The target is a DUF2188 domain-containing protein from Solirubrobacterales. Its site spans a helical face, neighbouring strands and a loop, and the binder is an antibody Fv.

Target sequence: MSAREAKMGQPMYDVIFIDSQGDETPLAQHVSDRDDAAAVAKHEAAERGVGRMVLPGSSKLPNCVCVVPVVSEAA

Starting design: VH: QVQLVQSGAEVKKPGASVKVSCKAFGYTFTGYNIHWVRQAPGQGLEWVGWIRFNNGETSYAQKFQGRVTMTRDTSISTAYMELSRLRSDDTAVYYCARVDESWSQEFQSWGQGTMVTVSS VL: DIQMTQSPSSVSASVGDRVTIACQASQYVYSFLNWYQQRPGKAPQLLIYKASNLQSGVPSRFSGSGSGTDFTLTINSLQPEDFATYYCQQGLMYPSTFGGGTKLEIK

Computed backbone of the complex, before any changes:
Amino acid sequence: MSAREAKMGQPMYDVIFIDSQGDETPLAQHVSDRDDAAAVAKHEAAERGVGRMVLPGSSKLPNCVCVVPVVSEAA
Amino acid sequence: QVQLVQSGAEVKKPGASVKVSCKAFGYTFTGYNIHWVRQAPGQGLEWVGWIRFNNGETSYAQKFQGRVTMTRDTSISTAYMELSRLRSDDTAVYYCARVDESWSQEFQSWGQGTMVTVSS
Amino acid sequence: DIQMTQSPSSVSASVGDRVTIACQASQYVYSFLNWYQQRPGKAPQLLIYKASNLQSGVPSRFSGSGSGTDFTLTINSLQPEDFATYYCQQGLMYPSTFGGGTKLEIK
């Protein structure tokens, strides 16, 4: 099993901004490295003067930049 | 090592549709995306969209919304792109591409391309 | 959509030369920038991913640098087989977008 095959079961991440109205704007899509996604979220939250959060499972909050896990479903 | 093999060249008249196939050999991984990228003669690369192989979810570039349909048949490891209401400026080589072992945007594997010519 | 601008659009150079190709993103793309080589009549091939990582099998004379909006592909000691068109591509967001290409002609 290759190192890439060993990573197949790990989530990818989206980074989104949720405005005061609850509208979502994608900021990064299908990022494979969690630390890369977190870095995007940190930068984007700072630029907007808002909080950031890393999901899973939490309710999305308005005025927040969120890191959201994205997993593929087995066929 | 993944190989992507595409269907042969097509010549179409304006207003027709074309359906291009892309068959994967080597591995079969559920959860990967097949991307479609086109290149008009002498021009650069233009992303058309992707289809997620395991569930059929799609995302299309806005320019193609309403004219492109991507499908797949998991039993034969084949993805399809259908483009309708063809115009002369749809003349291009259409590539399928994927990332081996994931669905990020680093396109490691490409099909050989399918020339689609639209002329009256 | 994130627009990618490459310069120059073409360059002529001799075997052994050092060539640099620039790519600029219209928005901050961090290090989500890839480079592809396309030889005439062939599909593109990935050279560099995430700004500076060489794809397996790519000669070490290729290198990438930059982050944010400004990126560079460098070919040290140009070889005859490097005659091709080079594309940058941002991998941060959909739609995935490519630069207009740089055609490298060998003198």
């Amino acid at each position: 099993m290759s190192a890439r095959e060993a990573k197949m079961g790990q989530p990818m991440y989206d980074v989104i901004f949720i405005d005061s109205q609850g509208d979502e704007t994608p900021l990064a899509q299908h990022v494979s490295d969690r630390d890369d996604a977190a870095a995007v979220a940190k930068h984007e939250a700072a630029e907007r003067g808002v909080g950031r959060m890393v999901l899973p499972g939490s309710s999305k909050l308005p005025n927040c930049v969120c890191v959201v896990p994205v997993v593929s479903e087995a066929a | 090592q993944v190989q992507l093999v595409q269907s042969g060249a097509e010549v179409k008249k304006p207003g027709a549709s074309v359906k291009v196939s892309c068959k994967a050999f080597g591995y079969t991984f559920t959860g990967y995306n097949i991307h479609w990228v086109r290149q008009a003669p002498g021009q650069g690369l233009e992303w058309v969209g992707w289809i997620r192989f395991n569930n059929g979810e799609t995302s299309y570039a806005q320019k193609f919304q309403g004219r492109v349909t991507m499908t797949r048949d998991t039993s034969i490891s084949t993805a399809y792109m259908e483009l309708s209401r063809l115009r002369s400026d749809d003349t291009a080589v259409y590539y399928c591409a994927r990332v081996d072992e994931s669905w990020s945007q680093e396109f490691q594997s490409w099909g050989q391309g399918t020339m689609v010519t639209v002329s009256s | 959509d994130i627009q990618m601008t490459q310069s120059p659009s073409s360059v002529s150079a001799s075997v052994g030369d050092r060539v640099t190709i620039a790519c600029q993103a219209s928005q901050y793309v961090y290090s989500f920038l890839n480079w592809y080589q396309q030889r005439p009549g062939k599909a593109p091939q990935l050279l560099i991913y995430k700004a500076s990582n060489l794809q397996s099998g790519v000669p070490s004379r290729f290198s990438g640098s930059g982050s944010g909006t400004d990126f560079t592909l460098t070919i040290n000691s140009l070889q005859p087989e490097d005659f091709a068109t080079y594309y940058c591509q941002q991998g941060l967001m959909y739609p995935s977008t490519f630069g207009g290409g740089t055609k490298l002609e060998i003198k």

Binder residues are marked HC (heavy chain) or LC (light chain), and unmarked residues belong to the target. Numbering is sequential along each chain. All structures and changes in binding described here are predictions, not measurements.

Initially, the LC meets the target helix at D36, V40, H43 and E44 and follows the P26–A28 strand into the Q29–D33 loop, where both chains contact H30. Each mutant is compared with its parent, the best design so far, and is carried forward only if it improves on it.

## Mutant 1: LC M93F

LC M93F is expected to hurt binding severely. In the parent, this CDR-L3 methionine lies against P26 and L27. The mutant cannot be placed reliably, but a rigid ring may fit this strand less well than a flexible side chain.

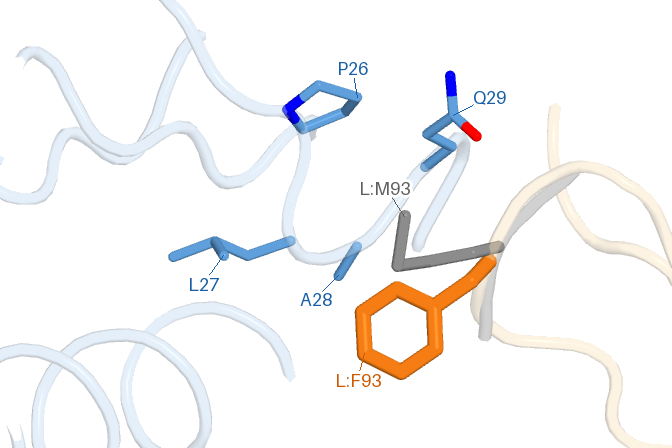
LC M93F overlaid on the parent's pose near P26, L27, A28 and Q29, with the old side chain gray, the new one orange and target residues blue. Throughout, dashed lines are the polar contacts of just the one model drawn; the text goes by what most predictions agree on, which may be fewer bonds.

## Mutant 2: HC Y27F

HC Y27F is expected to hurt. This CDR-H1 tyrosine has no consistent contact with the target, and the mutant's placement is uncertain, so the contacts do not explain the cost of removing its hydroxyl.

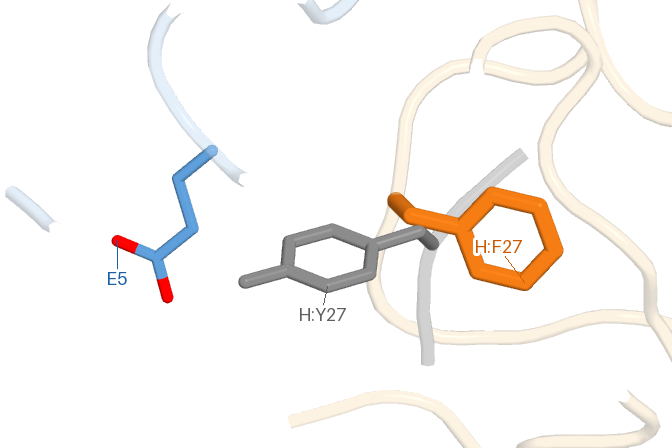
HC Y27F, shown with target E5.

## Mutant 3: LC L92W

The substitution LC L92W is expected to hurt greatly. The CDR-L3 leucine rests on A28 and forms a backbone-to-backbone hydrogen bond with Q29. No dependable complex emerges with tryptophan, whose bulk may keep the two backbones apart.

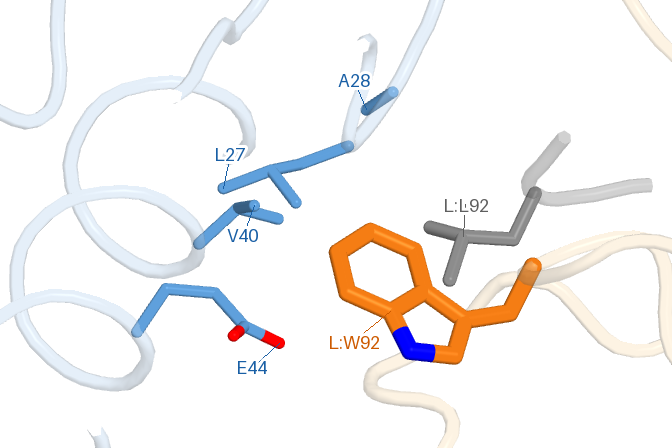
LC L92W with target L27, A28, V40 and E44.

## Mutant 4: LC Y30R

LC Y30R is expected to hurt badly. The CDR-L1 tyrosine covers V40 and H43 and hydrogen-bonds to H43 and E44. Arginine could in principle pair with E44, but its binding geometry is unresolved. It probably cannot replace a flat ring tipped with a hydroxyl that both donates and accepts hydrogen bonds.

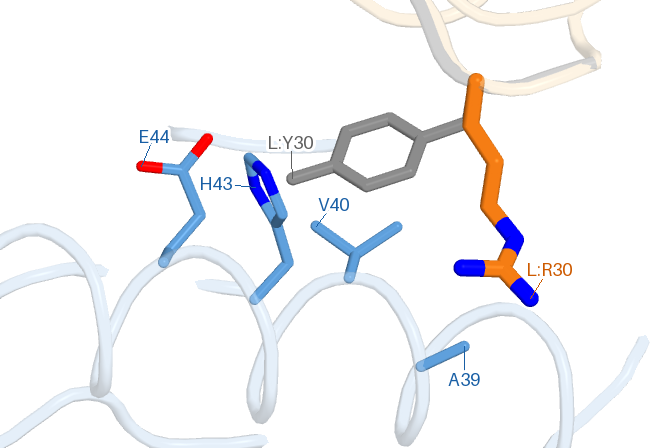
LC Y30R overlaid on the parent's pose beside A39, V40, H43 and E44.

## Mutant 5: LC Y94V

LC Y94V, in CDR-L3, is expected to hurt substantially. The tyrosine lies along Q29 and H30, hydrogen-bonding to Q29 through its backbone and to H30 through its side chain. The mutant has no trustworthy pose, but valine is short and nonpolar, and presumably cannot engage H30 in the same way.

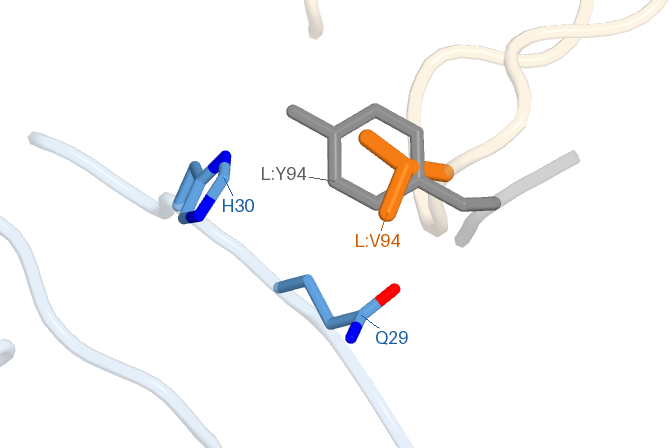
LC Y94V with target Q29 and H30.

## Mutant 6: HC W103P

HC W103P is expected to make little difference and is not kept. The CDR-H3 tryptophan contacts M12, H30 and V70, whereas proline sits against S32. Tolerance of so different a residue suggests that the large ring brings little net benefit.

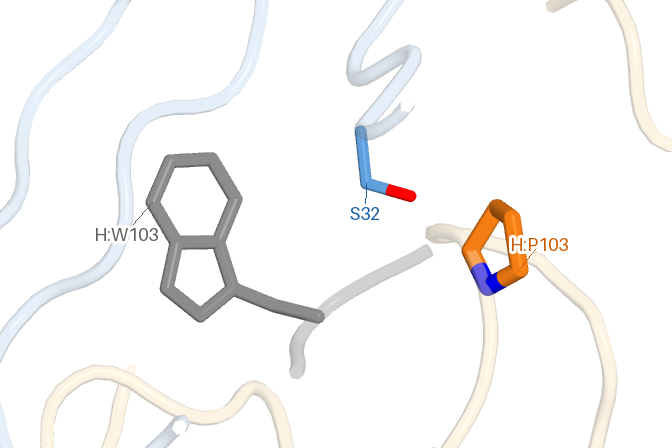
HC W103P near S32, with the parent overlaid on the mutant's pose.

## Mutant 7: LC K50R

LC K50R is expected to hurt. The CDR-L2 lysine forms a salt bridge with D36. Arginine preserves the charge but gives no reliable pose, which suggests that the size or shape of the charged group also matters.

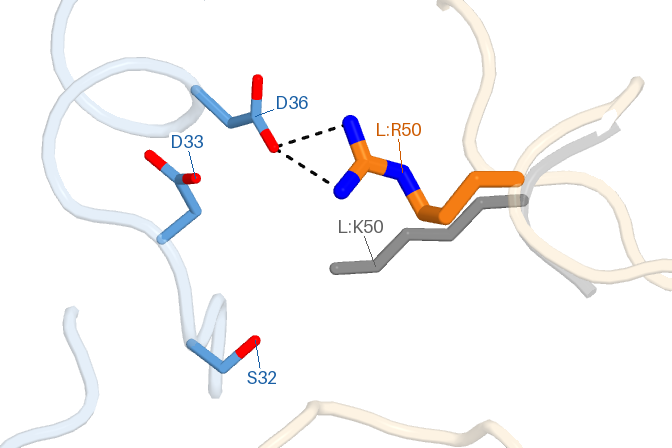
LC K50R with target S32, D33 and D36.

## Mutant 8: LC Y30T and LC L92M

Together, LC Y30T and LC L92M are expected to hurt severely. Threonine is probably too short to reach H43 and E44 as tyrosine does, and methionine may fit differently against A28. The mutant's contacts are uncertain, and the loss cannot be assigned to either substitution.

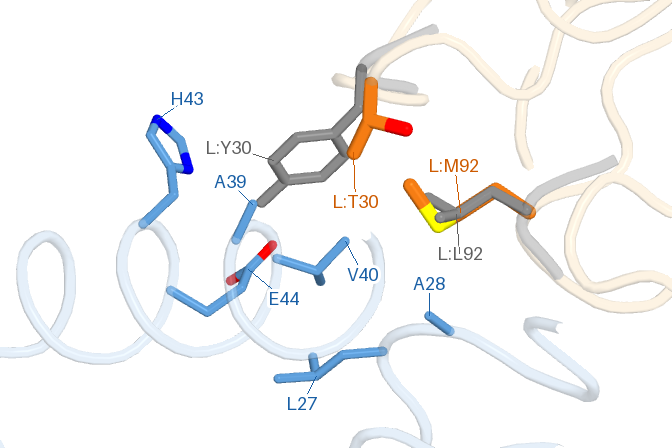
LC Y30T and LC L92M overlaid on the parent's pose, with L27, A28, A39, V40, H43 and E44.

## Mutant 9: LC K50R and LC Y94Q

Combining LC K50R with LC Y94Q is expected to hurt greatly. The pair alters the partners of D36, Q29 and H30 and leaves the complex poorly defined. Since LC K50R alone costs less, glutamine probably adds to the damage, perhaps because a polar group without a ring is insufficient against H30.

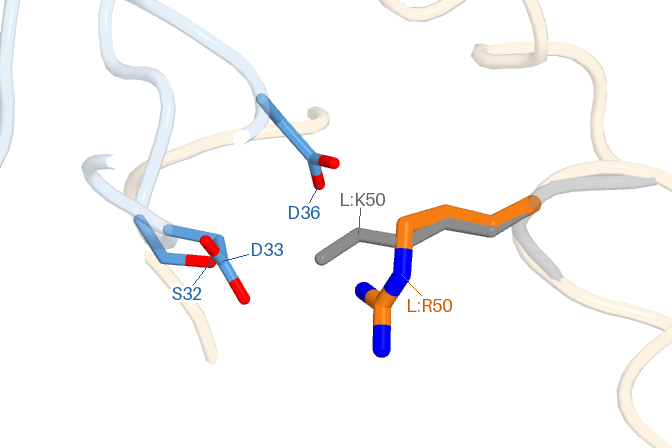
LC K50R in the double mutant, overlaid on the parent's pose near S32, D33 and D36.

## Mutant 10: HC R52L and HC E101I

HC R52L and HC E101I are together expected to help, and this mutant becomes the parent. In CDR-H2, leucine gives up arginine's hydrogen bond to H30 and only grazes H30 and S72. In CDR-H3, a glutamate that merely brushes M8 becomes an isoleucine seated on M12. Nearby, HC S102 and HC S104 gain hydrogen bonds to S32. Hydrophobic contact with M12 may help settle CDR-H3, although this mutant does not separate the two substitutions.

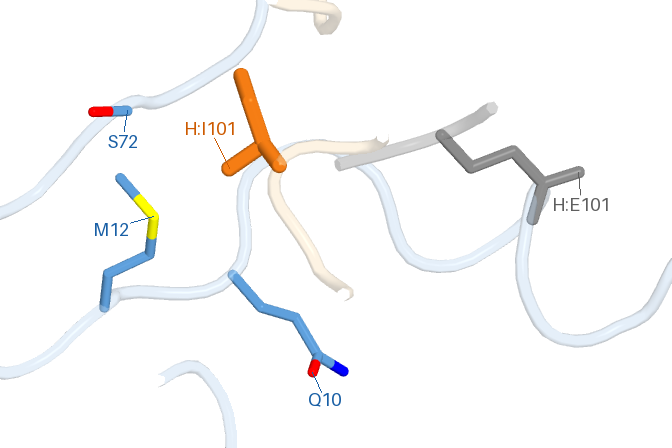
HC E101I near Q10, M12 and S72, with the previous parent overlaid on the mutant's pose.

## Mutant 11: HC W103S

HC W103S is expected to help and is carried forward. In this parent the tryptophan leans on R4 rather than its original partners, while serine makes only glancing contact with H30 and S32. No new interaction explains the gain, though a small polar residue may let the neighbouring CDR-H3 residues fit more easily.

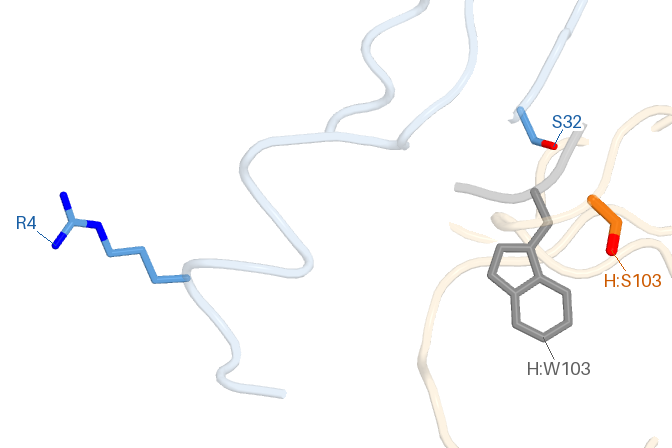
HC W103S with target R4 and S32.

## Mutant 12: HC L52R

The reversion HC L52R is expected to hurt, so leucine stays. Leucine's light contact with H30 and S72 gives way to similarly marginal contact with M12, V71, S72 and E73. HC N55 gains a hydrogen bond to E73 and HC I101 reaches S72, but these do not compensate. Leucine is thus preferred in its own right in this background, possibly because arginine brings a charge to the interface without a firm partner.

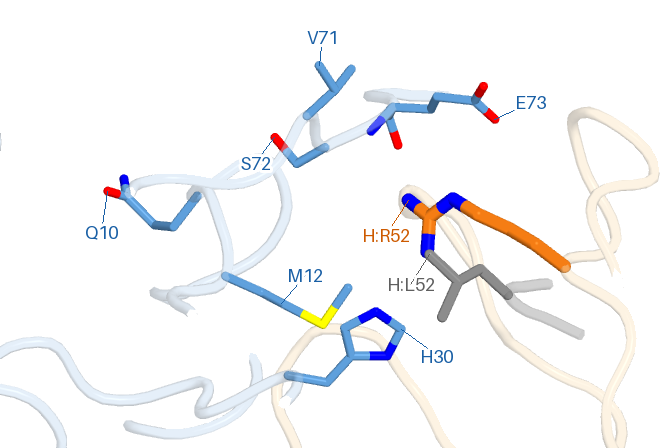
HC L52R with target Q10, M12, H30, V71, S72 and E73.

## Mutant 13: HC N33F

HC N33F is expected to help, and it joins the parent. Where the CDR-H1 asparagine only skims M12 and H30, phenylalanine packs against both and against V71. HC T30 also gains contact with M8, and HC I101 with V71. The ring appears to fill out a largely nonpolar patch that the small amide leaves open.

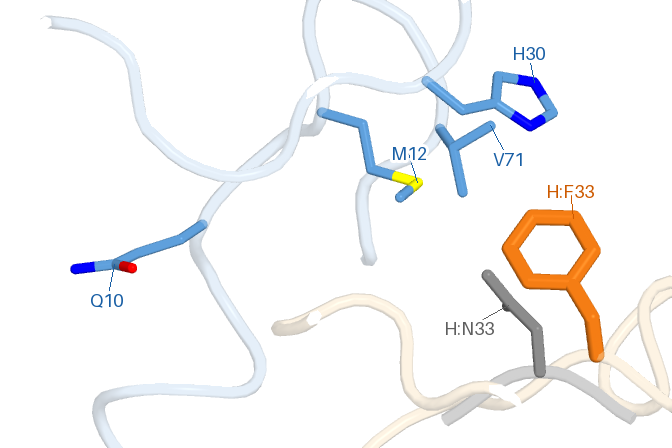
HC N33F with target Q10, M12, H30 and V71.

## Mutant 14: HC I101L

HC I101L is expected to leave binding about the same, and isoleucine is retained. Leucine keeps the contact with V71 but not with M12, and the HC S104 backbone loses its hydrogen bond to S32. An aliphatic side chain of this size seems sufficient, whatever its branching.

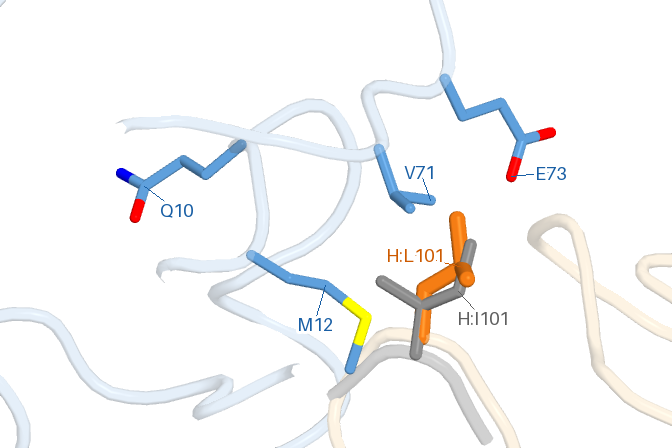
HC I101L with target Q10, M12, V71 and E73.

## Mutant 15: HC I101G

Removing the side chain with HC I101G is expected to hurt. Packing against M12 and V71 is replaced by faint contact with R4, and the binder shifts. HC T30 leaves M8, HC F33 leaves V71, and the backbone hydrogen bond from HC S104 to S32 disappears. Lost hydrophobic bulk, greater loop flexibility or both may unsettle the surrounding interface.

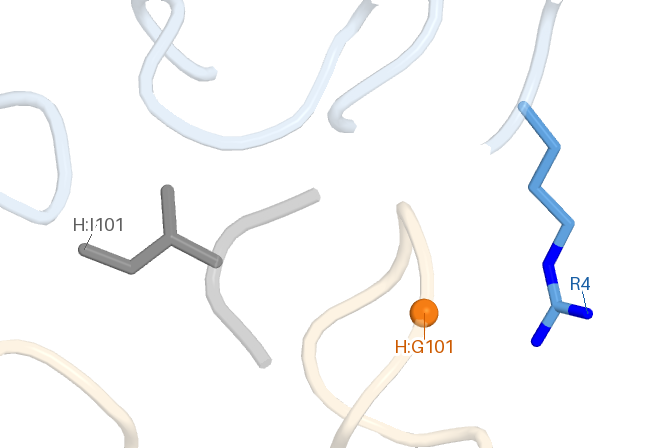
HC I101G near R4, with the parent overlaid on the mutant's pose.

## Mutant 16: LC Y30L

LC Y30L is expected to hurt severely. Leucine lies against D36, A39 and V40, losing tyrosine's packing and hydrogen bonds at H43 and E44. The HC also loses the same contacts with M8, V71 and S32 from HC T30, HC F33 and HC S104 as in mutant 15. Hydrophobicity alone appears inadequate here, and the tyrosine may help orient the whole Fv.

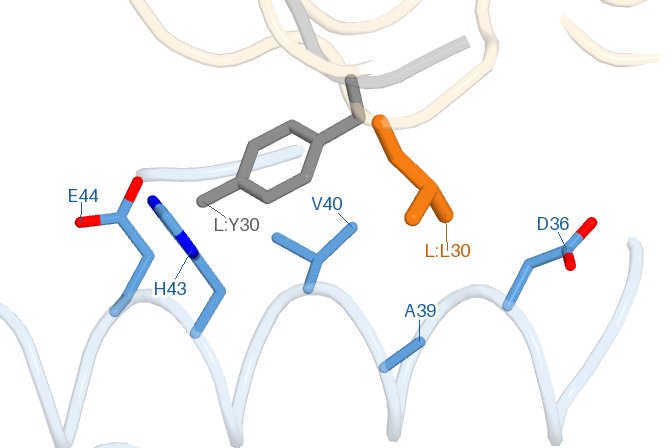
LC Y30L with target D36, A39, V40, H43 and E44.

## Mutant 17: HC S104N

HC S104N is expected to be roughly neutral, and the parent is unchanged. Like serine, the asparagine side chain hydrogen-bonds to both the backbone and side chain of S32, although the bond from its own backbone is lost. Either small polar residue seems able to serve this loop.

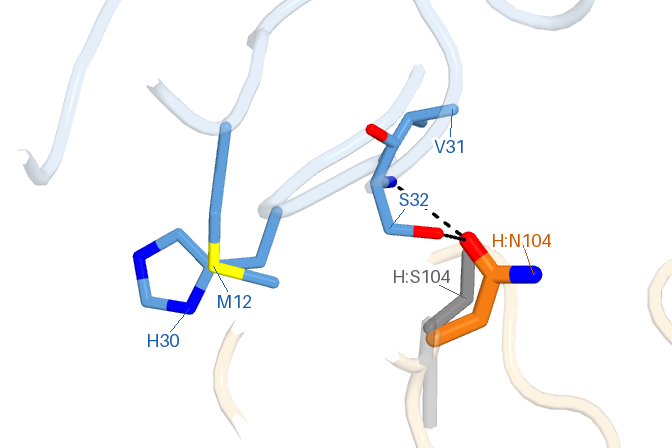
HC S104N with target M12, H30, V31 and S32.

## Final design

The best design is mutant 13, which carries HC N33F, HC R52L, HC E101I and HC W103S with an unchanged LC. It is predicted to bind far better than the starting design, and its interface is modelled with confidence.

Final sequence: VH: QVQLVQSGAEVKKPGASVKVSCKAFGYTFTGYFIHWVRQAPGQGLEWVGWILFNNGETSYAQKFQGRVTMTRDTSISTAYMELSRLRSDDTAVYYCARVDISSSQEFQSWGQGTMVTVSS VL: DIQMTQSPSSVSASVGDRVTIACQASQYVYSFLNWYQQRPGKAPQLLIYKASNLQSGVPSRFSGSGSGTDFTLTINSLQPEDFATYYCQQGLMYPSTFGGGTKLEIK

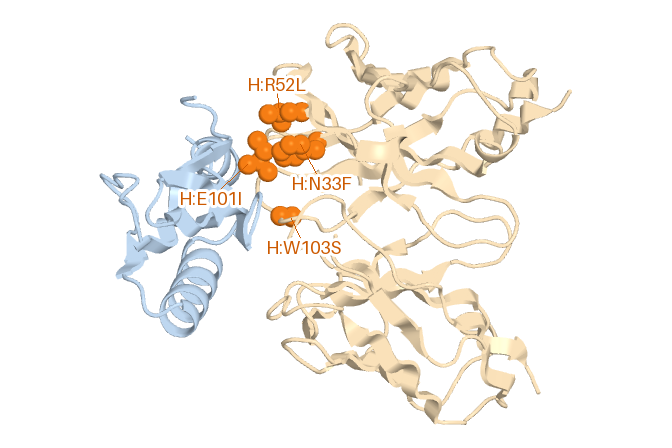
The final complex, with the target pale blue, the binder pale orange and side chains that differ from the start shown as orange spheres.

## What the target wants from a binder

On the target helix, the predictions favor LC Y30, whose ring and hydroxyl engage V40, H43 and E44, and LC K50 opposite D36. Along the strand and loop, they favor nonaromatic hydrophobic residues at LC L92 and LC L92's neighbour LC M93, with LC Y94 against Q29 and H30. LC Y28, LC F32 and HC W50 add aromatic contacts, but their importance is untested.

Around M12 and V71, the predictions favor nonpolar packing from an aromatic ring at HC 33 and isoleucine or leucine at HC 101. Leucine is preferred to arginine at HC 52, and serine to tryptophan at HC 103. Serine or asparagine at HC 104 supplies hydrogen bonds to S32.

They disfavor replacing LC Y30 or LC Y94, placing bulky rings at LC 92 or LC 93, and reducing HC 101 to glycine. Even the conservative substitutions LC K50R and HC Y27F are expected to hurt.